Researcher: The surface this nanobody covers is mostly helical, with acidic side chains set among hydrophobic ones. It belongs to a DUF86 domain-containing protein from Actinomycetes.

Target: MSRTTGEILRESLLHFEMMHRHACGDVADQMVIDAICMRLSAGIEALSRLAPEIRDDLFGEDWPVMWGMRNRIAHGYLLVDAVVVRQTVNVDLPGIEQTIRSALN

Starting nanobody: QWQLVESGGGLVQAGGSLRLSCTASGFTFSRYSMGWYRQTAGNEREWVAFISSGGITAYADSVKGRFTISRDNAKNTVYLQMNSLKPEDTAVYYCATLTLTRRPDPPYWGQGTPVTVSS

Predicted starting complex, target first:
């Protein structure tokens, strides 16, 4: 069953929204970090279902960096500390989220 | 291997303008998003502006309407036009590509360009 581009994009934003809600918690708490990482991974995984040409148009070479983050979370070996989590949530994701929102309009 | 070099900072009075530049080398600039960030002493770096490879822009609330990010792919350069500057904009300004899993340490960031806005 295929999903539309719009459905995929909205799913990704929902995961990132929940991620931001988790980030209101104490990011020194490993359970909060784990919840953030779960939503970050799920949001990126949703985007992996975009048609490749659409994904390339939206993200270009940012995509391998995003997918690399998902793989690091999935493997657990490279799970990030609070500094990297704050960087990802507050610094790196806002632009990605705006790119997704712009594509929905 | 890859380099990001910021320039254009300086001392300016409140209400004034500055244009920052960031020149990239060592990677396919046109295929990456770029961001501007700033940092004051003793604080974490703060996101300021973003431009995607396709030209989609985003701004922090504190700078919306005053700052404009743009890029020139032929020159491997991203710009930050800063208007209506306030003393609160005083910081060292940095450009970077998307960093996600990377710590905010060199070599993923340049040395920055200092901006001082006097009252």

Modeller: Every structure and outcome here comes from computation, not experiment. Numbering runs sequentially along each chain, without an antibody scheme. Swapped residues are always the binder's, and the residues they touch are the target's.

Researcher: Y32 in CDR1 rests on target E61. L100 in CDR3 touches M66 and D92, and its backbone hydrogen-bonds to D92. Would ordering Y32H+L100M give me a better binder?

Modeller: Yes, a better one is predicted, and it becomes the best design so far. Those contacts persist, and M100 adds target V65, M69 and L93. Flexible methionine may fill this hydrophobic patch better, though H32 could also contribute.

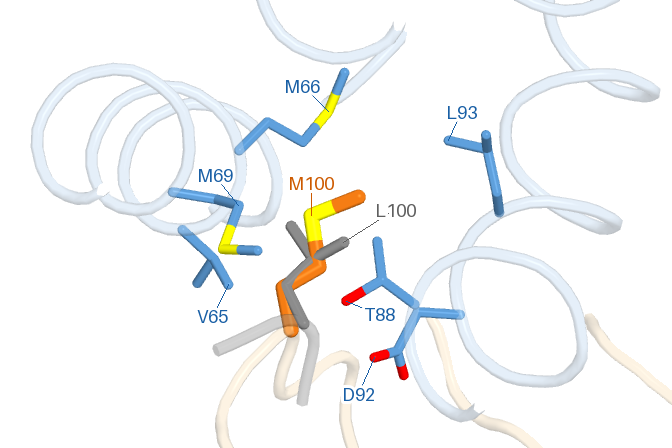
L100M near target V65, M66, M69 and L93, with the old side chain gray, the new orange and target residues blue. In every panel, a dashed line is a polar contact in that particular model; the description keeps to bonds found in a majority of the models.

Researcher: Binder R31 forms salt bridges with D56 and E61, T57 grazes Q98, and T101 has no steady partner. Is R31Y+T57S+T101H an upgrade?

Modeller: No, a predicted downgrade. H101 hydrogen-bonds to the backbone of target V65 and M69, but Y31 loses both salt bridges. Removing a positive charge beside two acids probably outweighs the gain.

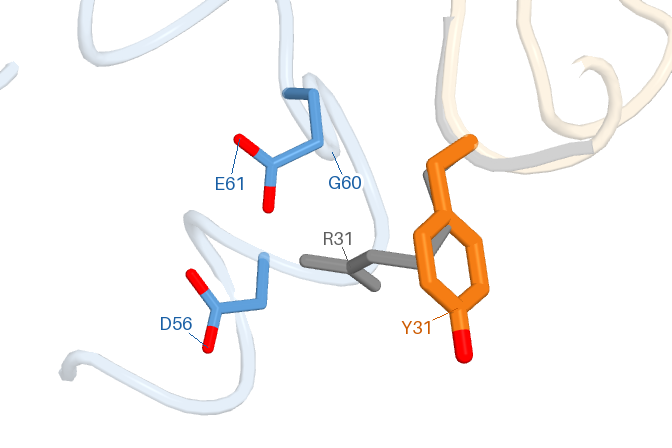
R31Y beside target D56, G60 and E61.

Researcher: Suppose R31N+T101L+P104S were introduced, replacing that same arginine and threonine, plus the proline against target Q87. What would happen to binding?

Modeller: It is predicted to weaken greatly. L101 finds a hydrophobic patch including target M69, I73 and V84, and S104 hydrogen-bonds to Q87. Again the salt bridges vanish, the likeliest cause.

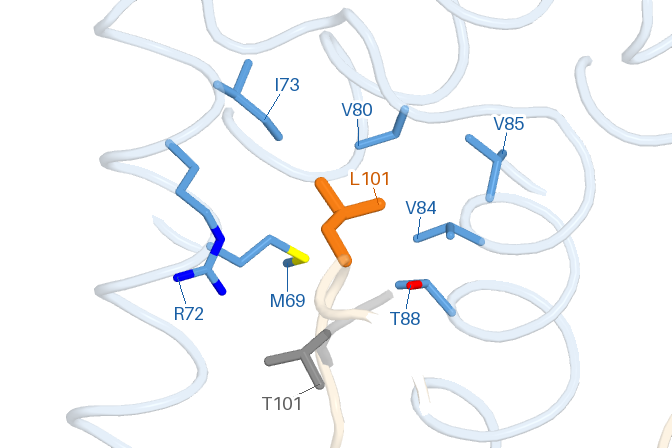
T101L among target M69, I73, V84, V85 and T88.

Researcher: Binder S33 hydrogen-bonds to D62 through backbone and side chain, while I56 lies against Q98, T99 and S102. Would ordering S33Y+I56L give me a better binder?

Modeller: No, a far worse one is expected. No reliable binding arrangement emerges, so I can only infer that tyrosine is too bulky for the serine's place.

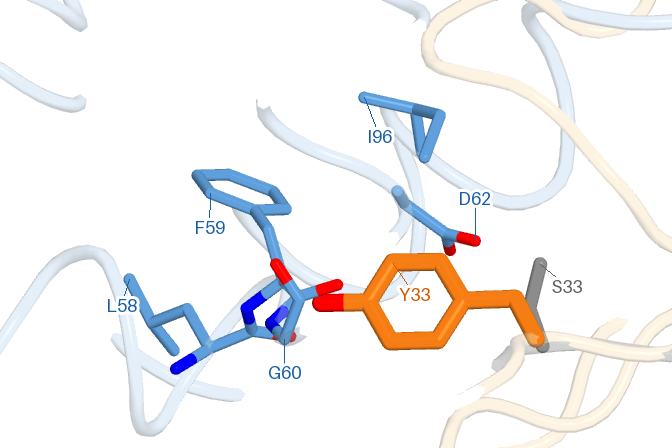
S33Y laid onto the earlier design's pose, near target F59, G60 and D62.

Researcher: Is I56V+T101L+R103Y an upgrade? I56 has those same partners, T101 has no stable one, and R103 only brushes target Q87.

Modeller: Yes, a predicted upgrade, and all three swaps carry forward. V56 retains target Q98 and S102. L101 meets M69, T88 and D92, bonding to D92 through its backbone. Y103 lies against L78 and V84, with a backbone hydrogen bond to R72. Binder M100 moves over to V84 and Q87. CDR3 plausibly buries more hydrophobic surface, but no single swap can take the credit.

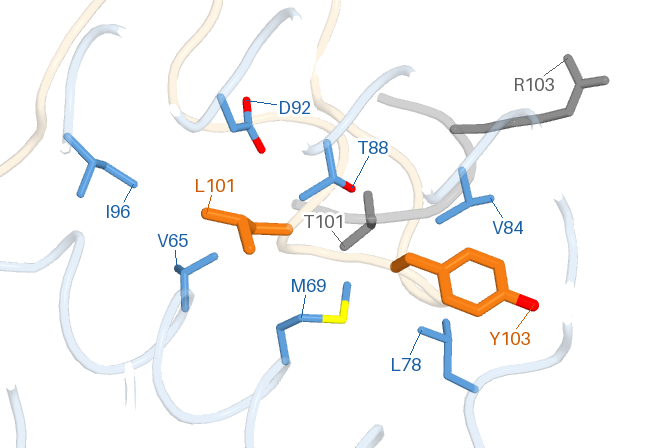
T101L+R103Y near target M69, L78, V84 and D92, with the old binder laid onto the new pose.

Researcher: Binder F50 covers G95, and L98 nestles among D62, V65, D92 and I96. Suppose F50W+L98M were introduced?

Modeller: Predicted binding would fall sharply. Both keep their partners and M98 adds target M66, but binder M100 leaves V84, Q87 and T88 for M66, M69 and D92. The replacements may unsettle the loop's fit.

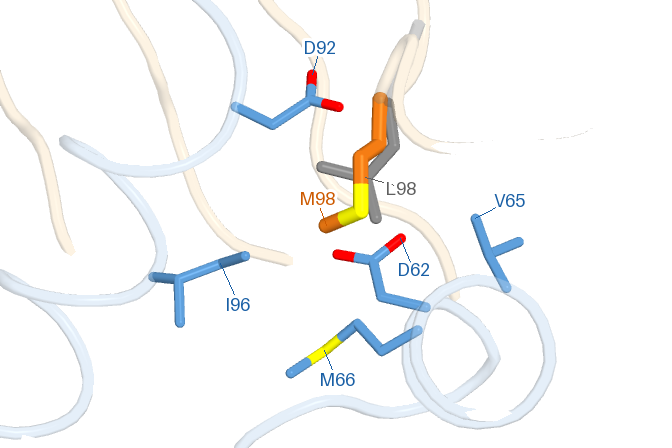
L98M among target D62, V65, M66, D92 and I96.

Researcher: Binder S52 skims target T99, and P104 now leans on R72. Would S52Y+P104L be a better binder to order?

Modeller: No, it is modelled as far worse. Y52 hydrogen-bonds to the backbone of target V91, D92 and G95, while L104 hardly reaches V84. The binder shifts, losing its E44 salt bridge to R86 and the contacts of W47 with P94 and F50 with G95. Tyrosine may wedge it out of place.

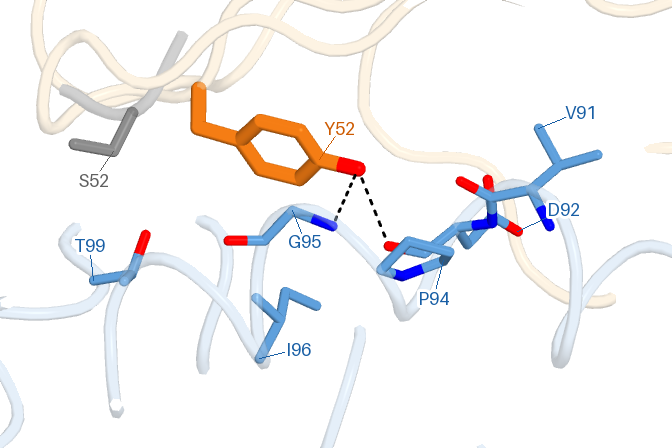
S52Y beside target V91, D92, G95 and I96.

Researcher: Binder S53 lightly brushes L58, F59 and G60, while M100 contacts V84, Q87 and T88. Is S53V+M100Y an upgrade?

Modeller: Yes, a computed upgrade, and now the best design so far. V53 settles against target F59. Y100 covers Q87, T88 and V91, keeping the backbone bond to D92. Valine should suit a phenylalanine neighbour, and a broad ring can lie along a helix, so either could help.

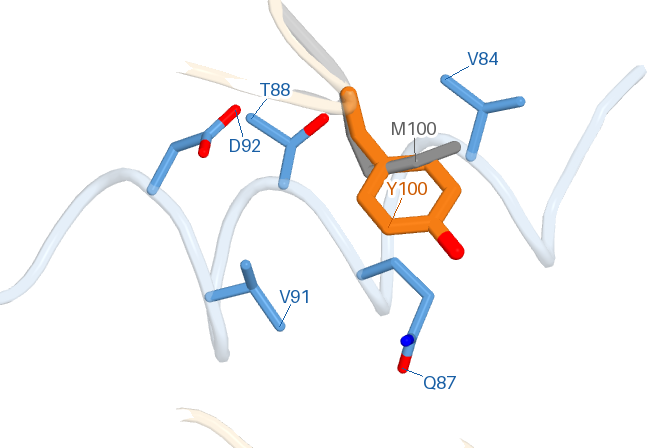
M100Y against target Q87, T88, V91 and D92.

Researcher: Suppose V56I+Y100P+Y103P were introduced? V56 touches target Q98, T99 and S102, Y100 holds that helix, and Y103 meets R72, L78 and V84.

Modeller: Binding is expected to weaken greatly. I56 keeps only target S102, P100 moves to V65 and M69, and P103 has no steady contact. Binder T99 loses its bonds to D92. Proline restricts the backbone and lacks an amide hydrogen, so it probably distorts the loop.

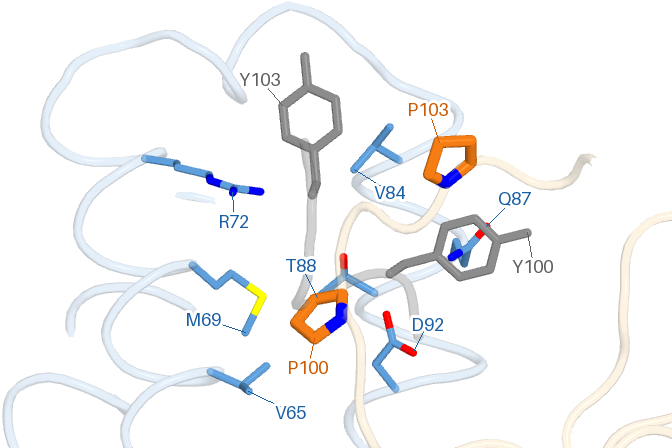
Y100P+Y103P near target V65, M69, R72 and D92.

Researcher: Binder H32 rests on E61, and Y100 on Q87, T88 and V91. Would ordering H32Y+Y100L, restoring both starting residues, give me a better binder?

Modeller: No, a worse one by prediction. Y32 still touches target E61, while L100 turns toward V65, M66 and M69, and binder L98 loses V65. Leaving the tyrosine's patch uncovered may be the cost.

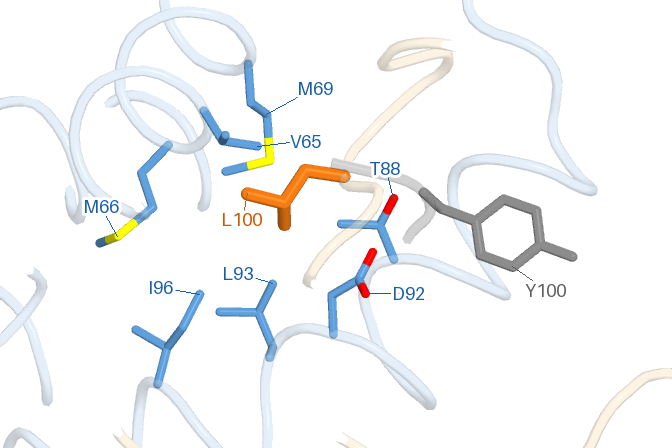
Y100L near target V65, M66, M69 and D92.

Researcher: Is S33T+Y100L an upgrade? It replaces the same tyrosine and the serine bonded to target D62.

Modeller: No, a large predicted downgrade. T33 keeps both hydrogen bonds, but L100 touches only target D92, and binder L98 and R102 lose V65. Threonine's extra methyl might add strain, though its contacts don't show that.

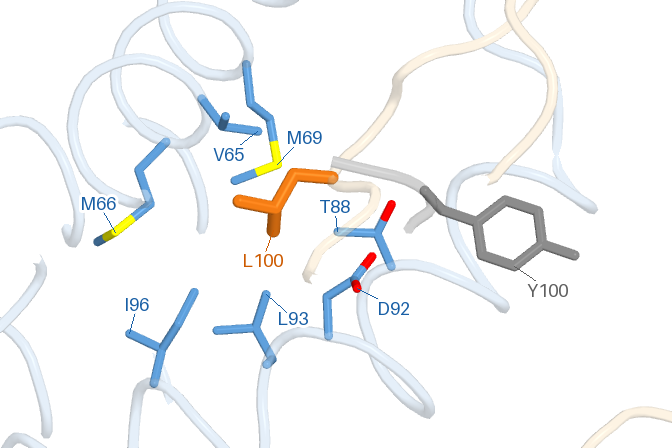
Y100L with target V65, T88 and D92.

Researcher: Suppose V56A+P104A were introduced, trimming the valine on target Q98, T99 and S102 and the proline on R72?

Modeller: Modelled binding would weaken. A56 scarcely reaches its partners, A104 has no steady one, and binder Y103 loses its hydrogen bond to R72 while still touching it. Alanine may be too short at 56 and too flexible at 104.

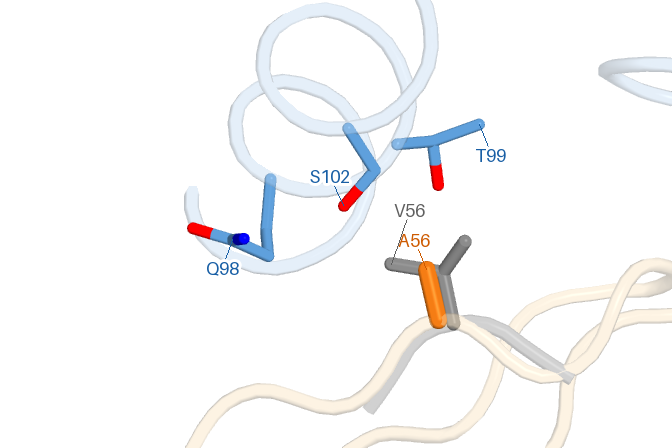
V56A beside target Q98, T99 and S102.

Researcher: Binder V53 sits on F59, and Y100 on the helix bearing D92. Would ordering V53S+Y100L improve on what I have?

Modeller: No, the prediction is a far worse binder. S53 only grazes its neighbours, L100 faces target V65, M66 and M69, and binder positions 99 to 101 lose their backbone bonds to D92. Two separate anchors seem to loosen together.

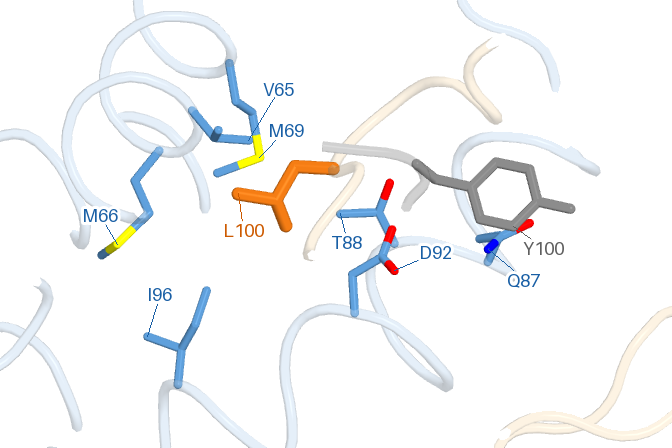
Y100L among target V65, M66, M69, D92 and I96.

Researcher: Is Y100P+Y103P an upgrade with V56 left alone? The tyrosines' backbones bond to target D92 and R72, respectively.

Modeller: No, a computed downgrade. P100 again meets target V65 and M69, P103 disengages, and binder T99 and L101 lose bonds to D92. The drop is smaller than with V56I included, suggesting valine fits better in this background.

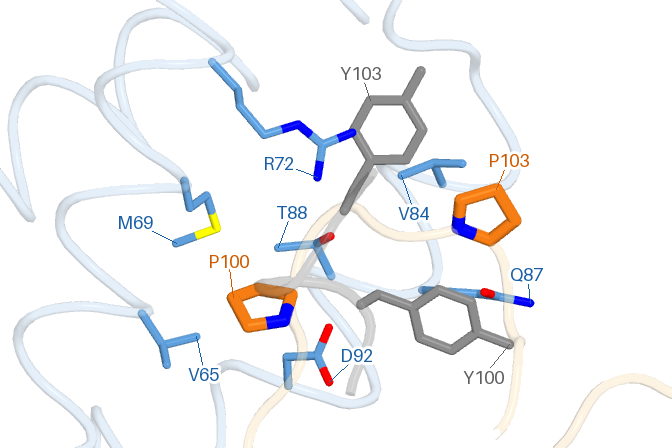
Y100P+Y103P with target M69, R72, V84 and D92.

Researcher: Suppose those two tyrosines, bonded to target D92 and R72, were changed by Y100P+Y103G instead?

Modeller: Expected binding would drop steeply. P100 touches only target V65, G103 holds nothing steadily, and the same D92 bonds break. Glycine may fare worse than proline at 103 because it leaves the loop floppier.

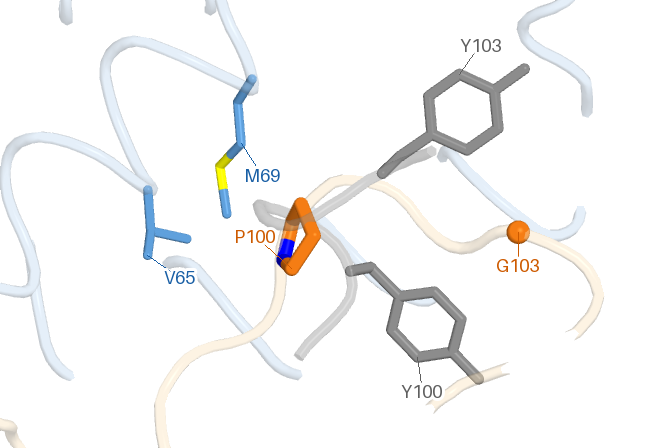
Y100P+Y103G near target V65 and M69, with the old binder laid onto the new pose.

Researcher: Would ordering H32N+Y100P give me a better binder? It replaces the histidine on target E61 and the ring on Q87, T88 and V91.

Modeller: No, a worse one is predicted. N32 gains a hydrogen bond to E61, but P100 has no lasting contact and binder T99 loses a bond to D92. One new polar contact apparently cannot repay that.

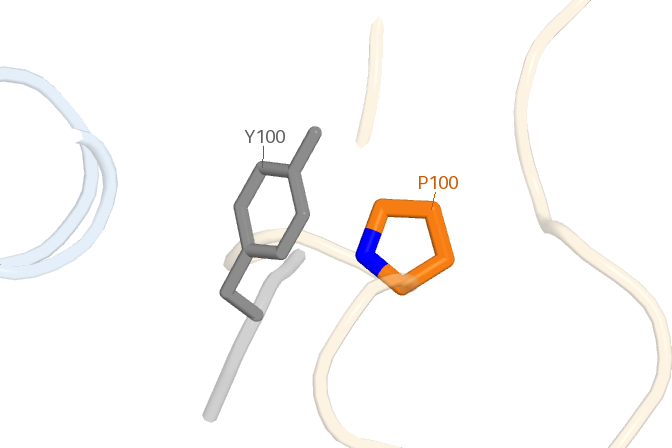
Y100P with the old binder laid onto the new pose and no target residue close enough to draw.

Researcher: Binder L98 sits among D62, V65, D92 and I96, and Y100 bonds to D92. Is L98D+Y100D an upgrade?

Modeller: No, a severe predicted downgrade, and the binder cannot be placed with confidence. The new negative charges probably repel target D62 and D92 while giving up hydrophobic contact.

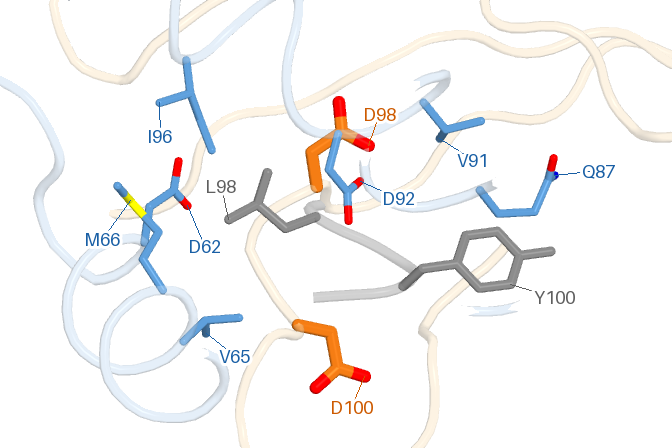
L98D+Y100D laid onto the earlier design's pose, near target D62, V65, D92 and I96.

Researcher: Suppose H32Y+L98N+Y103P were introduced, changing the histidine on target E61, that same leucine, and the tyrosine on L78 and V84?

Modeller: Computed binding would weaken greatly. Y32 keeps target E61, but N98 makes only glancing contacts and P103 no steady ones. Binder T99 loses a D92 bond, and P104 leaves R72. Lost hydrophobic packing at 98 and 103 is a plausible cause.

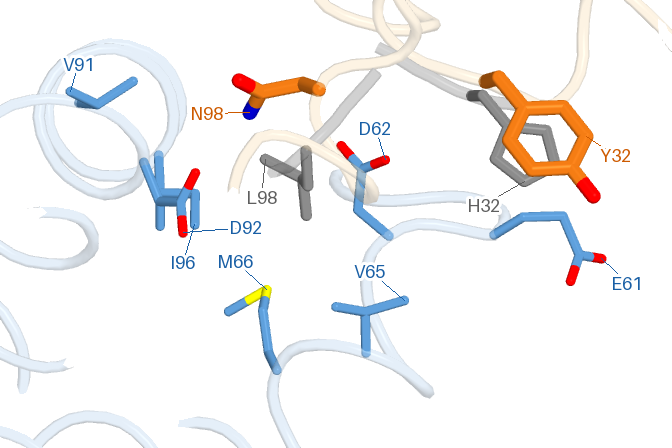
L98N+H32Y near target E61, D62, D92 and I96.

Researcher: Which design is best overall?

Modeller: The one carrying Y32H+S53V+I56V+L100Y+T101L+R103Y, which is predicted to bind far better than the start, with a confidently modelled interface.

Its sequence: QWQLVESGGGLVQAGGSLRLSCTASGFTFSRHSMGWYRQTAGNEREWVAFISVGGVTAYADSVKGRFTISRDNAKNTVYLQMNSLKPEDTAVYYCATLTYLRYPDPPYWGQGTPVTVSS

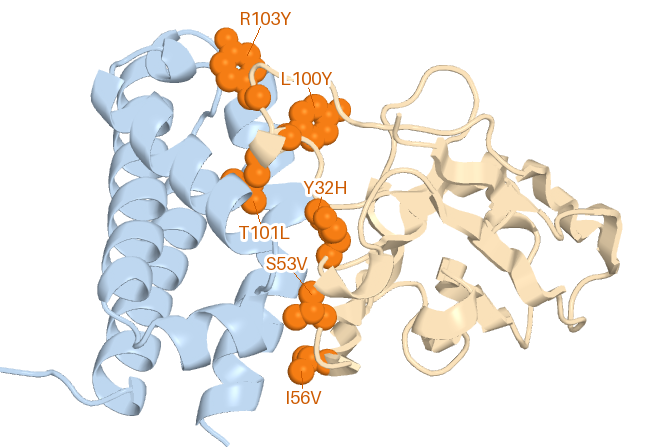
The final complex, with the target pale blue, the binder pale orange and side chains that differ from the start as orange spheres.

Researcher: What does this target want from a binder?

Modeller: The predictions favor a CDR3 whose backbone at 99 to 101 hydrogen-bonds to target D92, surrounded by hydrophobic and aromatic side chains: leucine at 98 and 101, tyrosine at 100 and 103. In CDR1 they favor positive R31 facing target D56 and E61, and small S33 bonding to D62. In CDR2 they favor valines at 53 and 56, against target F59 and the Q98 helix. Binder Y37, W47 and F50 cover target V91, P94 and G95, and binder E44 pairs with R86.

Because the swaps came in groups, these individual preferences are inferences. The predictions argue against losing the charge at 31, bulky rings at 33 or 52, polar or acidic residues at 98, and replacing the tyrosines at 100 and 103 with residues that give up their packing or reshape the loop.